Engineer: The target is an SRPBCC domain-containing protein from Actinomycetes: MDSLGQTPTDTTGLTRDAGWEIGVRSTVPYPAAVVWELLTSTDGLALWLGTPVDGALPTDRGEGFVLDGGASGEIRSYHPGYRIRLTLQDAGGPDSTIQLTLDDRDDRTGIGFHQERLPDAAARDRQRTHWKHVTDQIATALDTTTSAD

The starting nanobody, numbered sequentially along its chain, is: QVQLQESGGGLVQAGGSLTLSCAVSGLTSRLVMMGWFRQAPGKEREFVAAIGLLFGVTYYTDSVKGRFTISRDNAKNTVFLQMNSLKPEDTAVYYCAAAGPKYAYLYDRPEAYDYWGQGTQVTVSS

Here is the predicted structure of the unmutated complex.
Amino acid sequence: MDSLGQTPTDTTGLTRDAGWEIGVRSTVPYPAAVVWELLTSTDGLALWLGTPVDGALPTDRGEGFVLDGGASGEIRSYHPGYRIRLTLQDAGGPDSTIQLTLDDRDDRTGIGFHQERLPDAAARDRQRTHWKHVTDQIATALDTTTSAD
Amino acid sequence: QVQLQESGGGLVQAGGSLTLSCAVSGLTSRLVMMGWFRQAPGKEREFVAAIGLLFGVTYYTDSVKGRFTISRDNAKNTVFLQMNSLKPEDTAVYYCAAAGPKYAYLYDRPEAYDYWGQGTQVTVSS
């Protein structure tokens, strides 16, 4: 993970691949299988990715998807309970790559969102704020569902 | 501590339908996934369908998509497999399985499931 610093001309987050990147992490008190089921459900996908027109995200490397609103992408890797890596385009900006990672710690799970190949530092800063909000929404959704009667 | 009992198997003509049920009893509060597997003579046990018990996410093997539907009755801890447009290739013993949280994300692998039923025979005649 690169620094979260914000300054004009700041190259924090620039990689040797000539792209900007950002990562946000959070830990939730739920097992990885529970978190994974949420994040791959329709409601969960709407929180961090969008709503696939086909109703579900594909699970095989190389499969393409289209989201409501017209964004599209391709699965780069899919490891149940552990990692999803995908590309995203036509979301109102340049192509980028998003990676979801779960770190299984039995009754707790680390959730990481990483986005790369962003066009500039301003895009990186917007996505940092976005992923922080997404992780807060995920934690709320887990609390609401597991505590509901 | 958890017991699974399948029912609803039988003989049916190709193109027909059957509904399998799996009743779950015992210490069920820790279960997070239930699935259906099947085993034809001379073949390995294979994944058919699974349902997550918290968010209702369903999974299907490719050969049954559009024909089979997995569902559940939350109040009764019962899982159903609706099988439509049955083919002779669907002939097998069908097993219900249930998993706690540790390996449940490997929903298509038999080793992820902690509890198994005894199976129910489905025979599809041509």
């Amino acid at each position: 993970m690169d620094s979260l610093g914000q300054t004009p001309t700041d190259t924090t987050g620039l990689t040797r691949d000539a792209g900007w990147e950002i990562g946000v992490r959070s830990t939730v008190p739920y097992p990885a299988a529970v978190v994974w089921e949420l994040l791959t459900s329709t409601d969960g996908l709407a929180l961090w990715l969008g709503t696939p027109v086909d109703g579900a995200l594909p699970t095989d490397r190389g499969e393409g998807f289209v989201l409501d609103g017209g964004a599209s992408g391709e699965i780069r890797s899919y490891h149940p309970g552990y990692r999803i890596r995908l590309t995203l385009q036509d979301a109102g900006g340049p192509d980028s790559t998003i990676q979801l990672t779960l770190d299984d710690r039995d009754d707790r799970t680390g959730i990481g969102f990483h986005q790369e190949r962003l066009p500039d530092a301003a895009a990186r800063d917007r996505q940092r704020t976005h992923w922080k909000h997404v992780t807060d929404q995920i934690a709320t959704a887990l609390d609401t569902t597991t505590s509901a009667d | 501590q958890v017991q699974l009992q399948e029912s609803g198997g039988g003989l049916v003509q190709a193109g027909g339908s059957l509904t399998l049920s799996c009743a779950v009893s015992g210490l069920t509060s820790r279960l997070v996934m239930m699935g259906w597997f099947r085993q034809a003579p001379g073949k390995e046990r294979e994944f058919v369908a699974a349902i997550g018990l918290l968010f209702g996410v369903t999974y299907y093997t490719d050969s049954v998509k559009g024909r089979f539907t997995i569902s559940r009755d939350n109040a009764k801890n019962t899982v159903f497999l609706q099988m439509n447009s049955l083919k002779p290739e669907d002939t097998a013993v069908y097993y219900c399985a249930a998993a706690g949280p540790k390996y449940a994300y490997l929903y298509d692998r038999p080793e992820a499931y902690d509890y198994w039923g005894q199976g129910t025979q489905v025979t599809v005649s041509s």

Analyst: All the structures and outcomes we discuss are computed predictions, not experimental measurements.

Engineer: The binder's Phe55, in CDR2, rests against the target's Glu37, Leu38 and Thr145, and its backbone hydrogen-bonds to Glu37. If Phe55Gln goes in, is the complex predicted to be more or less stable?

Analyst: Far less stable, in the model. No reliable binding pose emerges, so the starting sequence remains the working design. A flexible, polar amide probably cannot replace the ring's broad hydrophobic contact with this helical surface.

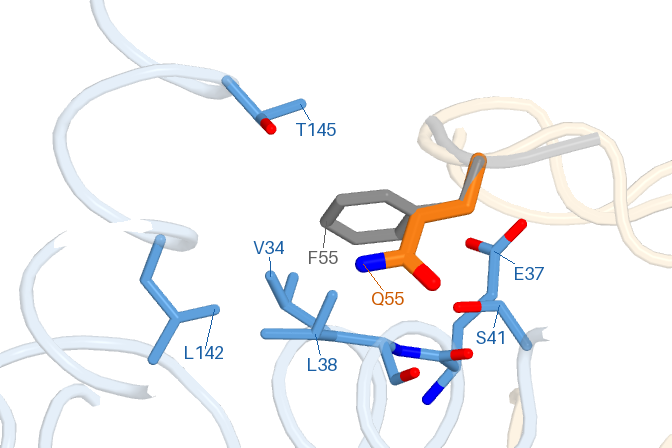
Phe55Gln laid onto the earlier design's pose, with the old side chain gray, the new one orange and target residues blue, including Glu37, Leu38 and Thr145. In every panel, a dashed line is a polar contact in that particular model; the text goes by what most predictions agree on, which may be fewer bonds.

Engineer: Arg109, in the binder's CDR3, has no lasting contact with the target. Imagine a design that differs only by Arg109Pro. How would its affinity compare?

Analyst: Its predicted affinity is roughly unchanged. Proline doesn't engage the target either, which may be why losing a charge and restricting the backbone matter little here. The working design keeps arginine.

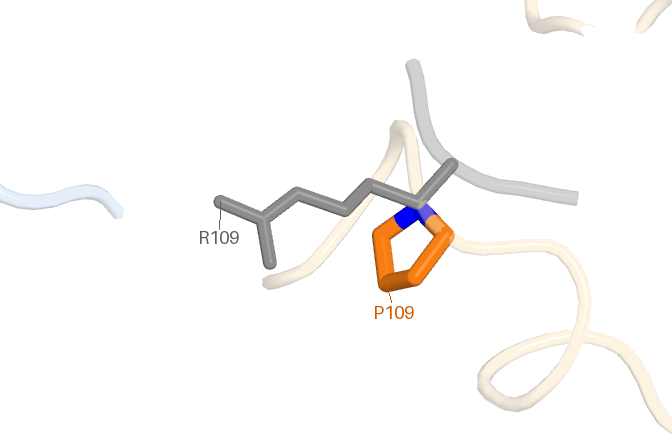
Arg109Pro, with no target residue near enough to be drawn.

Engineer: The binder's Tyr59, in CDR2, only grazes the target's Thr40. Is Tyr59Phe likely to gain or lose affinity?

Analyst: It is predicted to lose a great deal. The model cannot place this design with confidence, although only a hydroxyl is gone. So faint a contact doesn't explain the loss; perhaps the hydroxyl helps support the loop. Tyrosine stays.

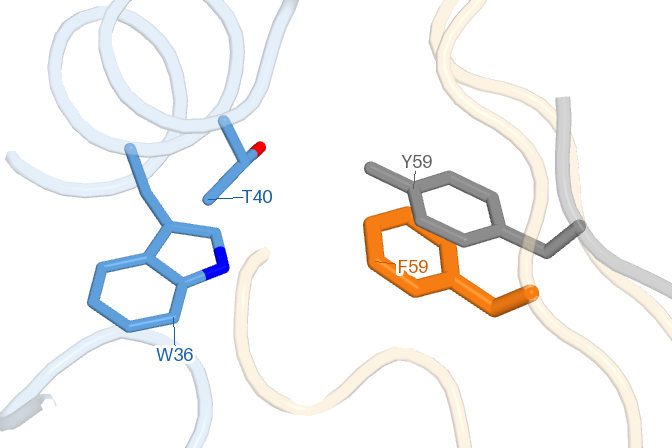
Tyr59Phe beside the target's Trp36 and Thr40.

Engineer: Leu54, in CDR2, leans on the target's Val34. True or false: Leu54Asn makes the nanobody a weaker binder.

Analyst: False, it is predicted to bind more strongly, and Leu54Asn enters the working design. Asn54 keeps the Val34 contact and adds a hydrogen bond from its backbone to the target's Glu37. Asparagine readily adopts turn conformations, so it may help the loop present its backbone to that glutamate.

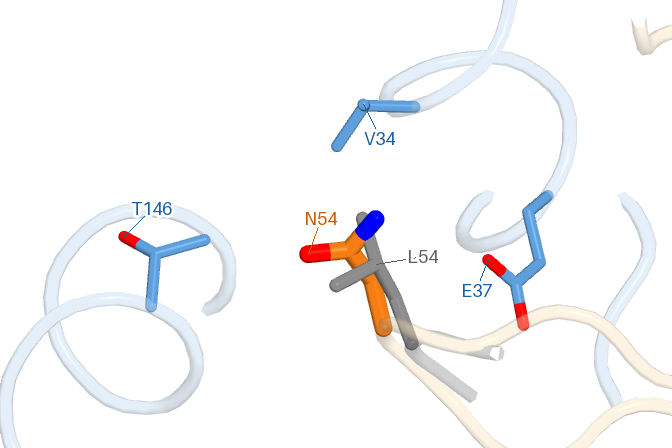
Leu54Asn with the target's Val34, Glu37 and Thr146.

Engineer: The binder's Phe55 now touches the target's Val34, Glu37, Leu38, Leu142 and Thr145, and retains its backbone bond to Glu37. Would Phe55Asp bind less well than the working design?

Analyst: Yes, far less well by prediction, so phenylalanine stays. There is no dependable pose from which to read new contacts. Aspartate would bring a negative charge among hydrophobic side chains and close to Glu37, both probably costly on top of losing the ring.

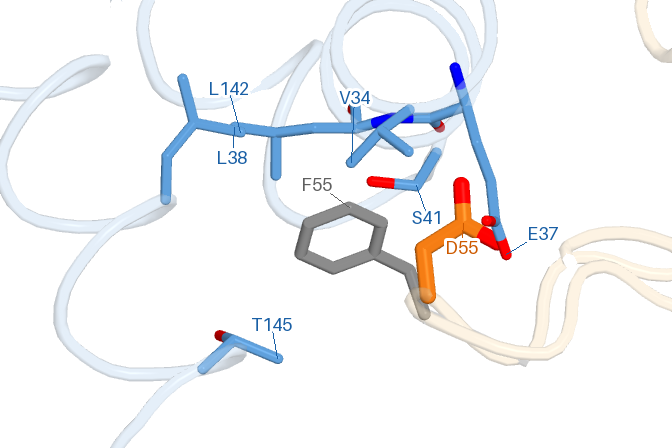
Phe55Asp overlaid on the earlier design's pose, among target residues including Val34, Glu37, Leu38 and Leu142.

Engineer: Gly100, in CDR3, makes no consistent contact with the target. Would Gly100Lys strengthen the binder's grip?

Analyst: Yes, it strengthens the modelled binding, and the working design now carries both Asn54 and Lys100. The lysine has no consistent target contact either, so contacts don't explain the gain. Replacing glycine might make CDR3 less flexible, or the positive charge might suit a target that is acidic overall.

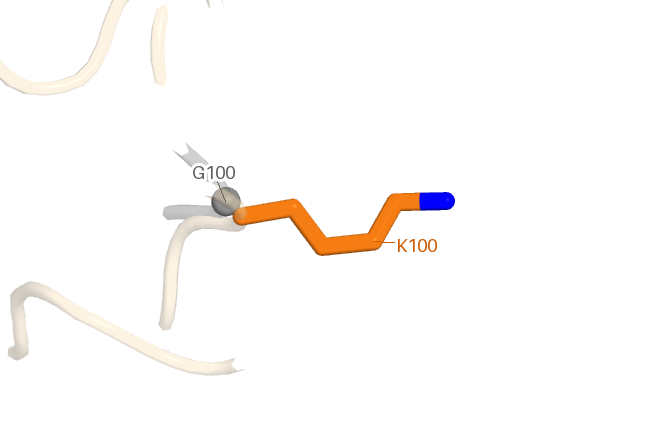
Gly100Lys, with no target residue close enough to appear.

Engineer: The binder's Val57, in CDR2, sits against the target's Glu37 and Ser41, with a backbone hydrogen bond to Glu37. With Val57Ile, would the complex be more or less stable?

Analyst: Much less stable, according to the prediction, and no convincing bound arrangement appears. Isoleucine keeps valine's branching and adds just one carbon, which suggests that the fit against the target is very particular here. Valine is retained.

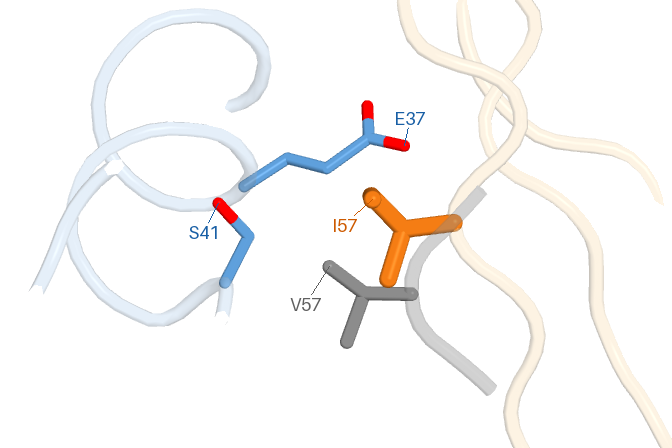
Val57Ile next to the target's Glu37 and Ser41.

Engineer: Imagine the working design with only Phe55Ser added, removing the ring that lies among the target's Val34, Leu38 and Leu142. How would its affinity compare?

Analyst: Its computed affinity is far lower, and the mutation is dropped. The model finds no settled way to dock it. Serine is small and uncharged, so losing the hydrophobic packing seems damaging enough even without aspartate's charge.

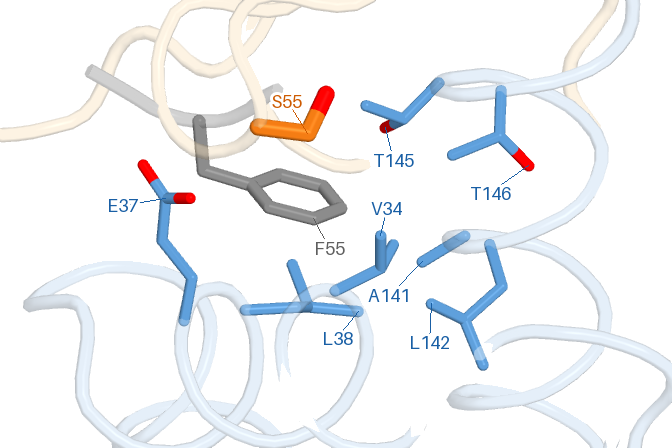
Phe55Ser amid target residues including Val34, Glu37, Leu38, Leu142 and Thr145.

Engineer: Phe55Val puts a hydrophobic side chain where the binder's ring meets the target's Leu38 and Leu142. Is that design likely to gain or lose affinity?

Analyst: It is expected to lose heavily, and its position on the target is uncertain. Hydrophobicity alone appears insufficient: valine is short and branches near the backbone, so it probably cannot span the surface that phenylalanine covers. Phe55 stays.

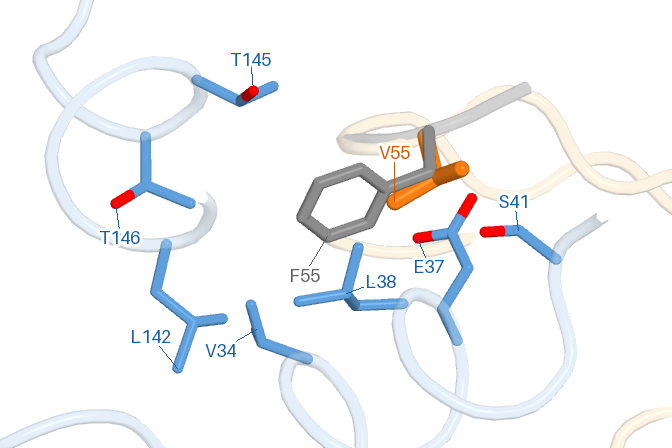
Phe55Val placed on the earlier design's pose, with target residues including Val34, Leu38, Leu142 and Thr145.

Engineer: Take the binder's Val57 again, against the target's Glu37 and Ser41. True or false: Val57Leu weakens binding.

Analyst: True, predicted binding becomes much weaker, with no trustworthy pose, so valine remains. Leucine and isoleucine branch differently, but each is a carbon larger than valine. The extra bulk may push the loop's backbone away from Glu37.

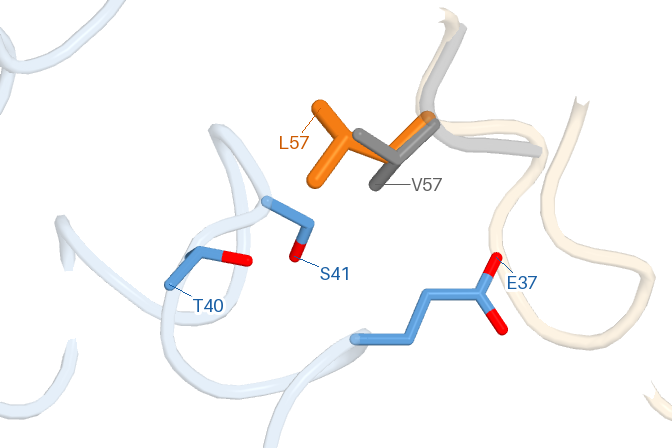
Val57Leu superimposed on the earlier design's pose, near the target's Glu37, Thr40 and Ser41.

Engineer: Leu53, in CDR2, just brushes the target's Glu37. Would Leu53Pro bind less well than the working design?

Analyst: Yes, the prediction is far worse, and leucine is kept. The binder has no well-defined placement. Proline removes a backbone NH and restricts the chain's angles, so it could distort the adjoining stretch, binder residues 54 to 57, that hydrogen-bonds to Glu37.

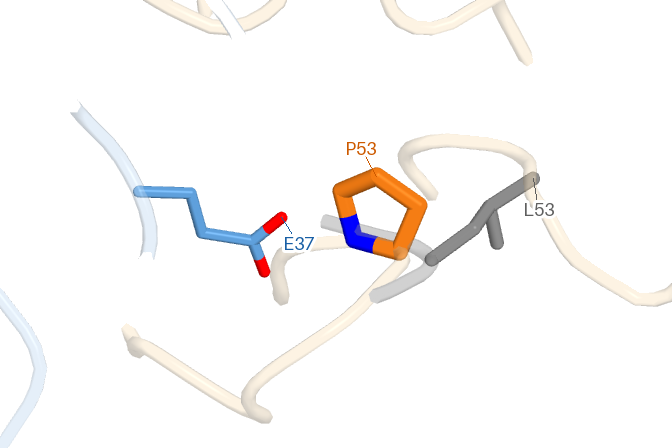
Leu53Pro with the target's Glu37.

Engineer: Phe55His swaps the binder's ring against the target's Val34, Leu38 and Leu142 for another aromatic ring. Would it strengthen the grip?

Analyst: No, it greatly weakens the predicted grip and leaves the bound pose unresolved. Histidine's ring is smaller and more polar. Taken with glutamine, aspartate, serine and valine, this suggests that the site needs size and hydrophobicity together. The working design keeps phenylalanine.

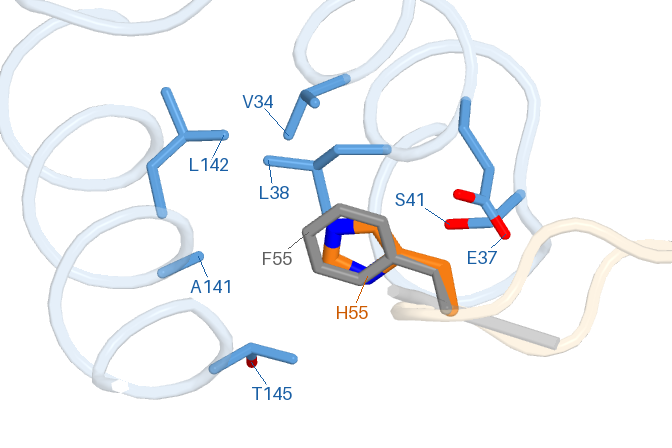
Phe55His laid over the earlier design's pose, with target residues including Val34, Leu38, Ala141 and Leu142.

Engineer: The binder's Val57 uses both its side chain and its backbone to meet the target's Glu37. If Val57Pro goes in, is the complex more or less stable?

Analyst: The modelled complex is far less stable, so valine stays. Pro57 still touches the target's Glu37 and Ser41, but has no NH to donate the backbone hydrogen bond. Nearby, the binder's Leu53 gains a backbone bond to Glu37, while Asn54 gains packing and a hydrogen bond there but leaves the target's Val34. These new contacts apparently don't make up for the lost ones.

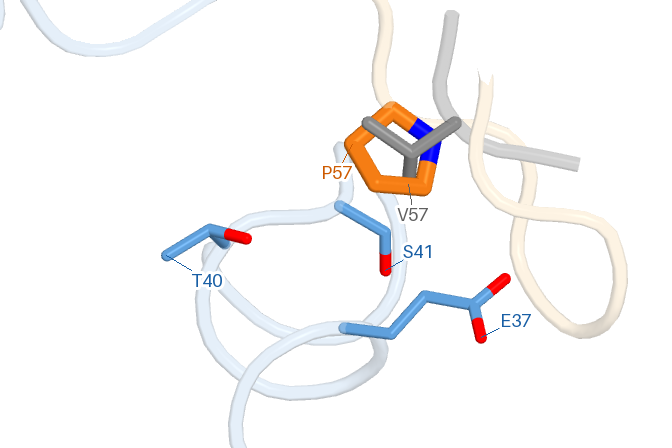
Val57Pro alongside the target's Glu37, Thr40 and Ser41.

Engineer: Imagine changing only Leu53Phe, at the binder position that skims the target's Glu37. How would affinity compare with the working design?

Analyst: Predicted affinity is much lower, and the mutation is set aside. Phe53 has the same marginal contact with Glu37, so the contacts offer no explanation. Since proline also fares badly, leucine may be supporting the shape of the binder's own loop.

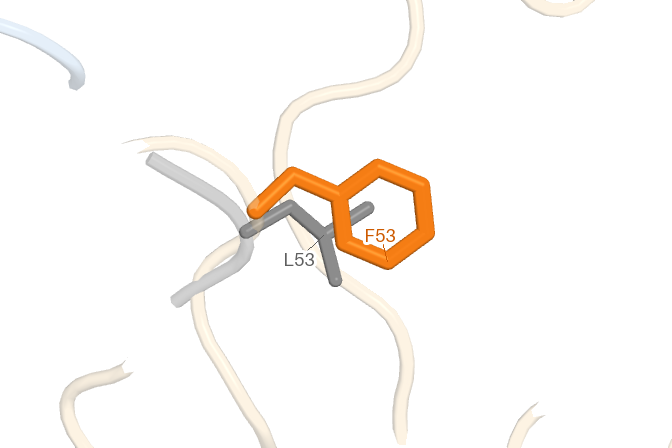
Leu53Phe, with no target residue within drawing range.

Engineer: Consider Tyr59Phe with Asn54 and Lys100 now in the binder. The tyrosine still only grazes the target's Thr40. Is affinity likely to rise or fall?

Analyst: It is predicted to fall sharply again, with no credible pose. The same result in two backgrounds supports a role for the hydroxyl, though the target contacts don't reveal what it is. Tyr59 stays.

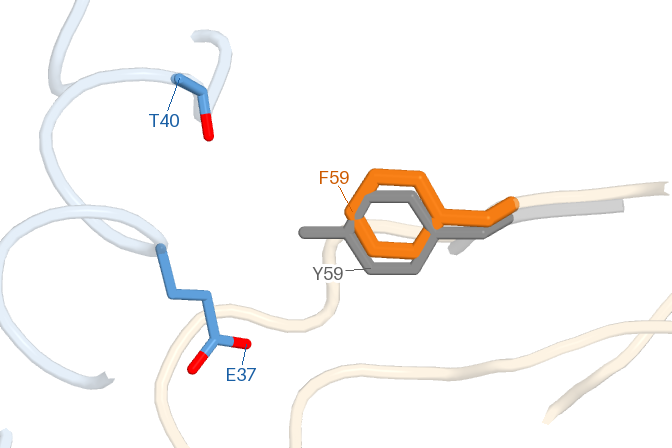
Tyr59Phe near the target's Glu37 and Thr40.

Engineer: In the working design, Asn54 touches the target's Val34 and Thr146, and its backbone bonds to Glu37. True or false: reverting with Asn54Leu makes a weaker binder.

Analyst: True, a far weaker one in the prediction, so asparagine is kept. Leu54 holds on to Val34 but lacks both the Thr146 contact and the bond to Glu37. That fits the idea that asparagine helps seat the loop, and Lys100 does not appear to compensate for its absence.

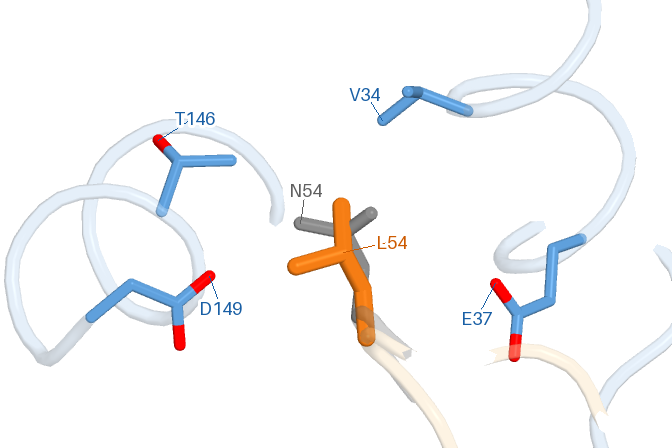
Asn54Leu with the target's Val34, Glu37, Thr146 and Asp149.

Engineer: Val57Lys puts a positive charge where the binder's valine meets the target's Glu37 and Ser41. Would it bind less well than the working design?

Analyst: Yes, it is expected to bind much less well. Lys57 forms no salt bridge with Glu37. It lies against the target's Thr40 and hydrogen-bonds to that residue's backbone, giving up valine's contacts, including the backbone bond to Glu37. The long side chain probably cannot fit where valine does, and valine remains.

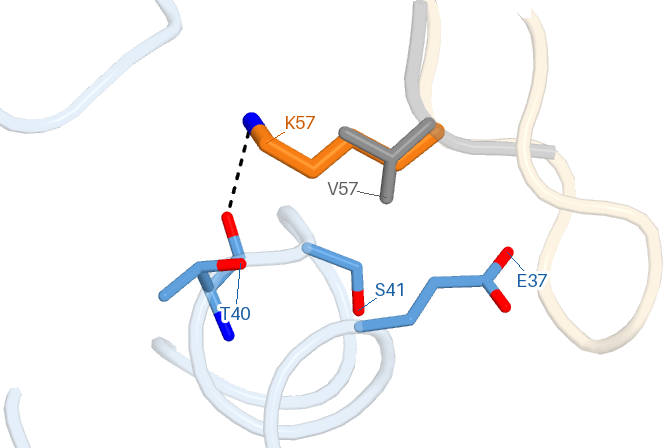
Val57Lys beside the target's Glu37, Thr40 and Ser41.

Engineer: Tyr105, in CDR3, lies against the target's Ala33, Pro80 and Gly81. Would Tyr105Asp tighten the binder's hold?

Analyst: No, the predicted hold is far weaker, and the model no longer settles on a pose. Alanine, proline and glycine offer a surface suited to a flat ring, which a short, charged aspartate probably cannot cover. Tyrosine is retained.

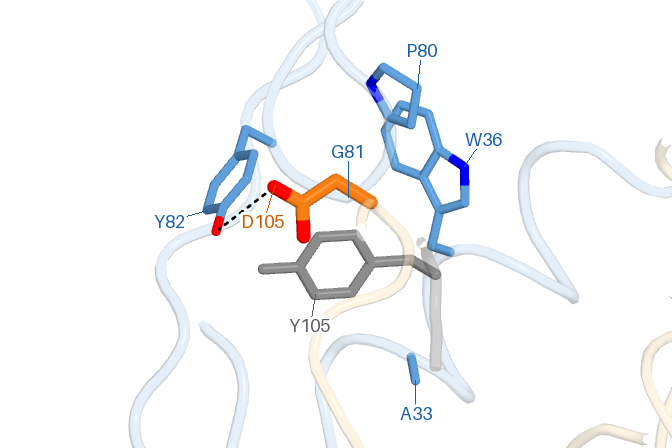
Tyr105Asp with the target's Ala33, Trp36, Pro80, Gly81 and Tyr82.

Engineer: Which design comes out best overall?

Analyst: The one carrying Leu54Asn and Gly100Lys. It is predicted to be far better than the start, although confidence in its modelled interface is only moderate. Its sequence is: QVQLQESGGGLVQAGGSLTLSCAVSGLTSRLVMMGWFRQAPGKEREFVAAIGLNFGVTYYTDSVKGRFTISRDNAKNTVFLQMNSLKPEDTAVYYCAAAKPKYAYLYDRPEAYDYWGQGTQVTVSS

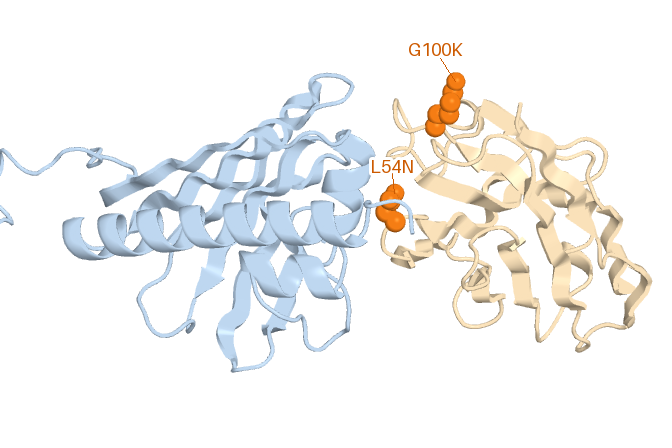
The whole final complex, with the target pale blue, the binder pale orange and the side chains of Asn54 and Lys100 as orange spheres.

Engineer: What does this target want from a binder?

Analyst: The predictions favor a CDR2 loop whose backbone, from residue 54 through Gly56 to residue 57, hydrogen-bonds to the target's Glu37. On that loop they prefer asparagine to leucine at 54, a large hydrophobic ring at 55 to cover the target's Val34, Leu38, Leu142 and Thr145, and a compact valine at 57 beside the target's Ser41.

They also favor keeping the binder's Tyr105 ring on the target's Ala33, Pro80 and Gly81, though aspartate is the only comparison. The binder's Pro101 and Val32 complete the interface against the target's Pro31 and Val34 respectively, but no mutation tests them. Away from direct contact, lysine is preferred to glycine at binder position 100, while 109 tolerates proline.

The predictions argue against smaller or polar side chains at binder position 55, larger ones or proline at 57, and aspartate at 105. They also favor leaving the binder's Leu53 and Tyr59 alone: both hardly reach the target, yet every replacement tried carries a large predicted cost.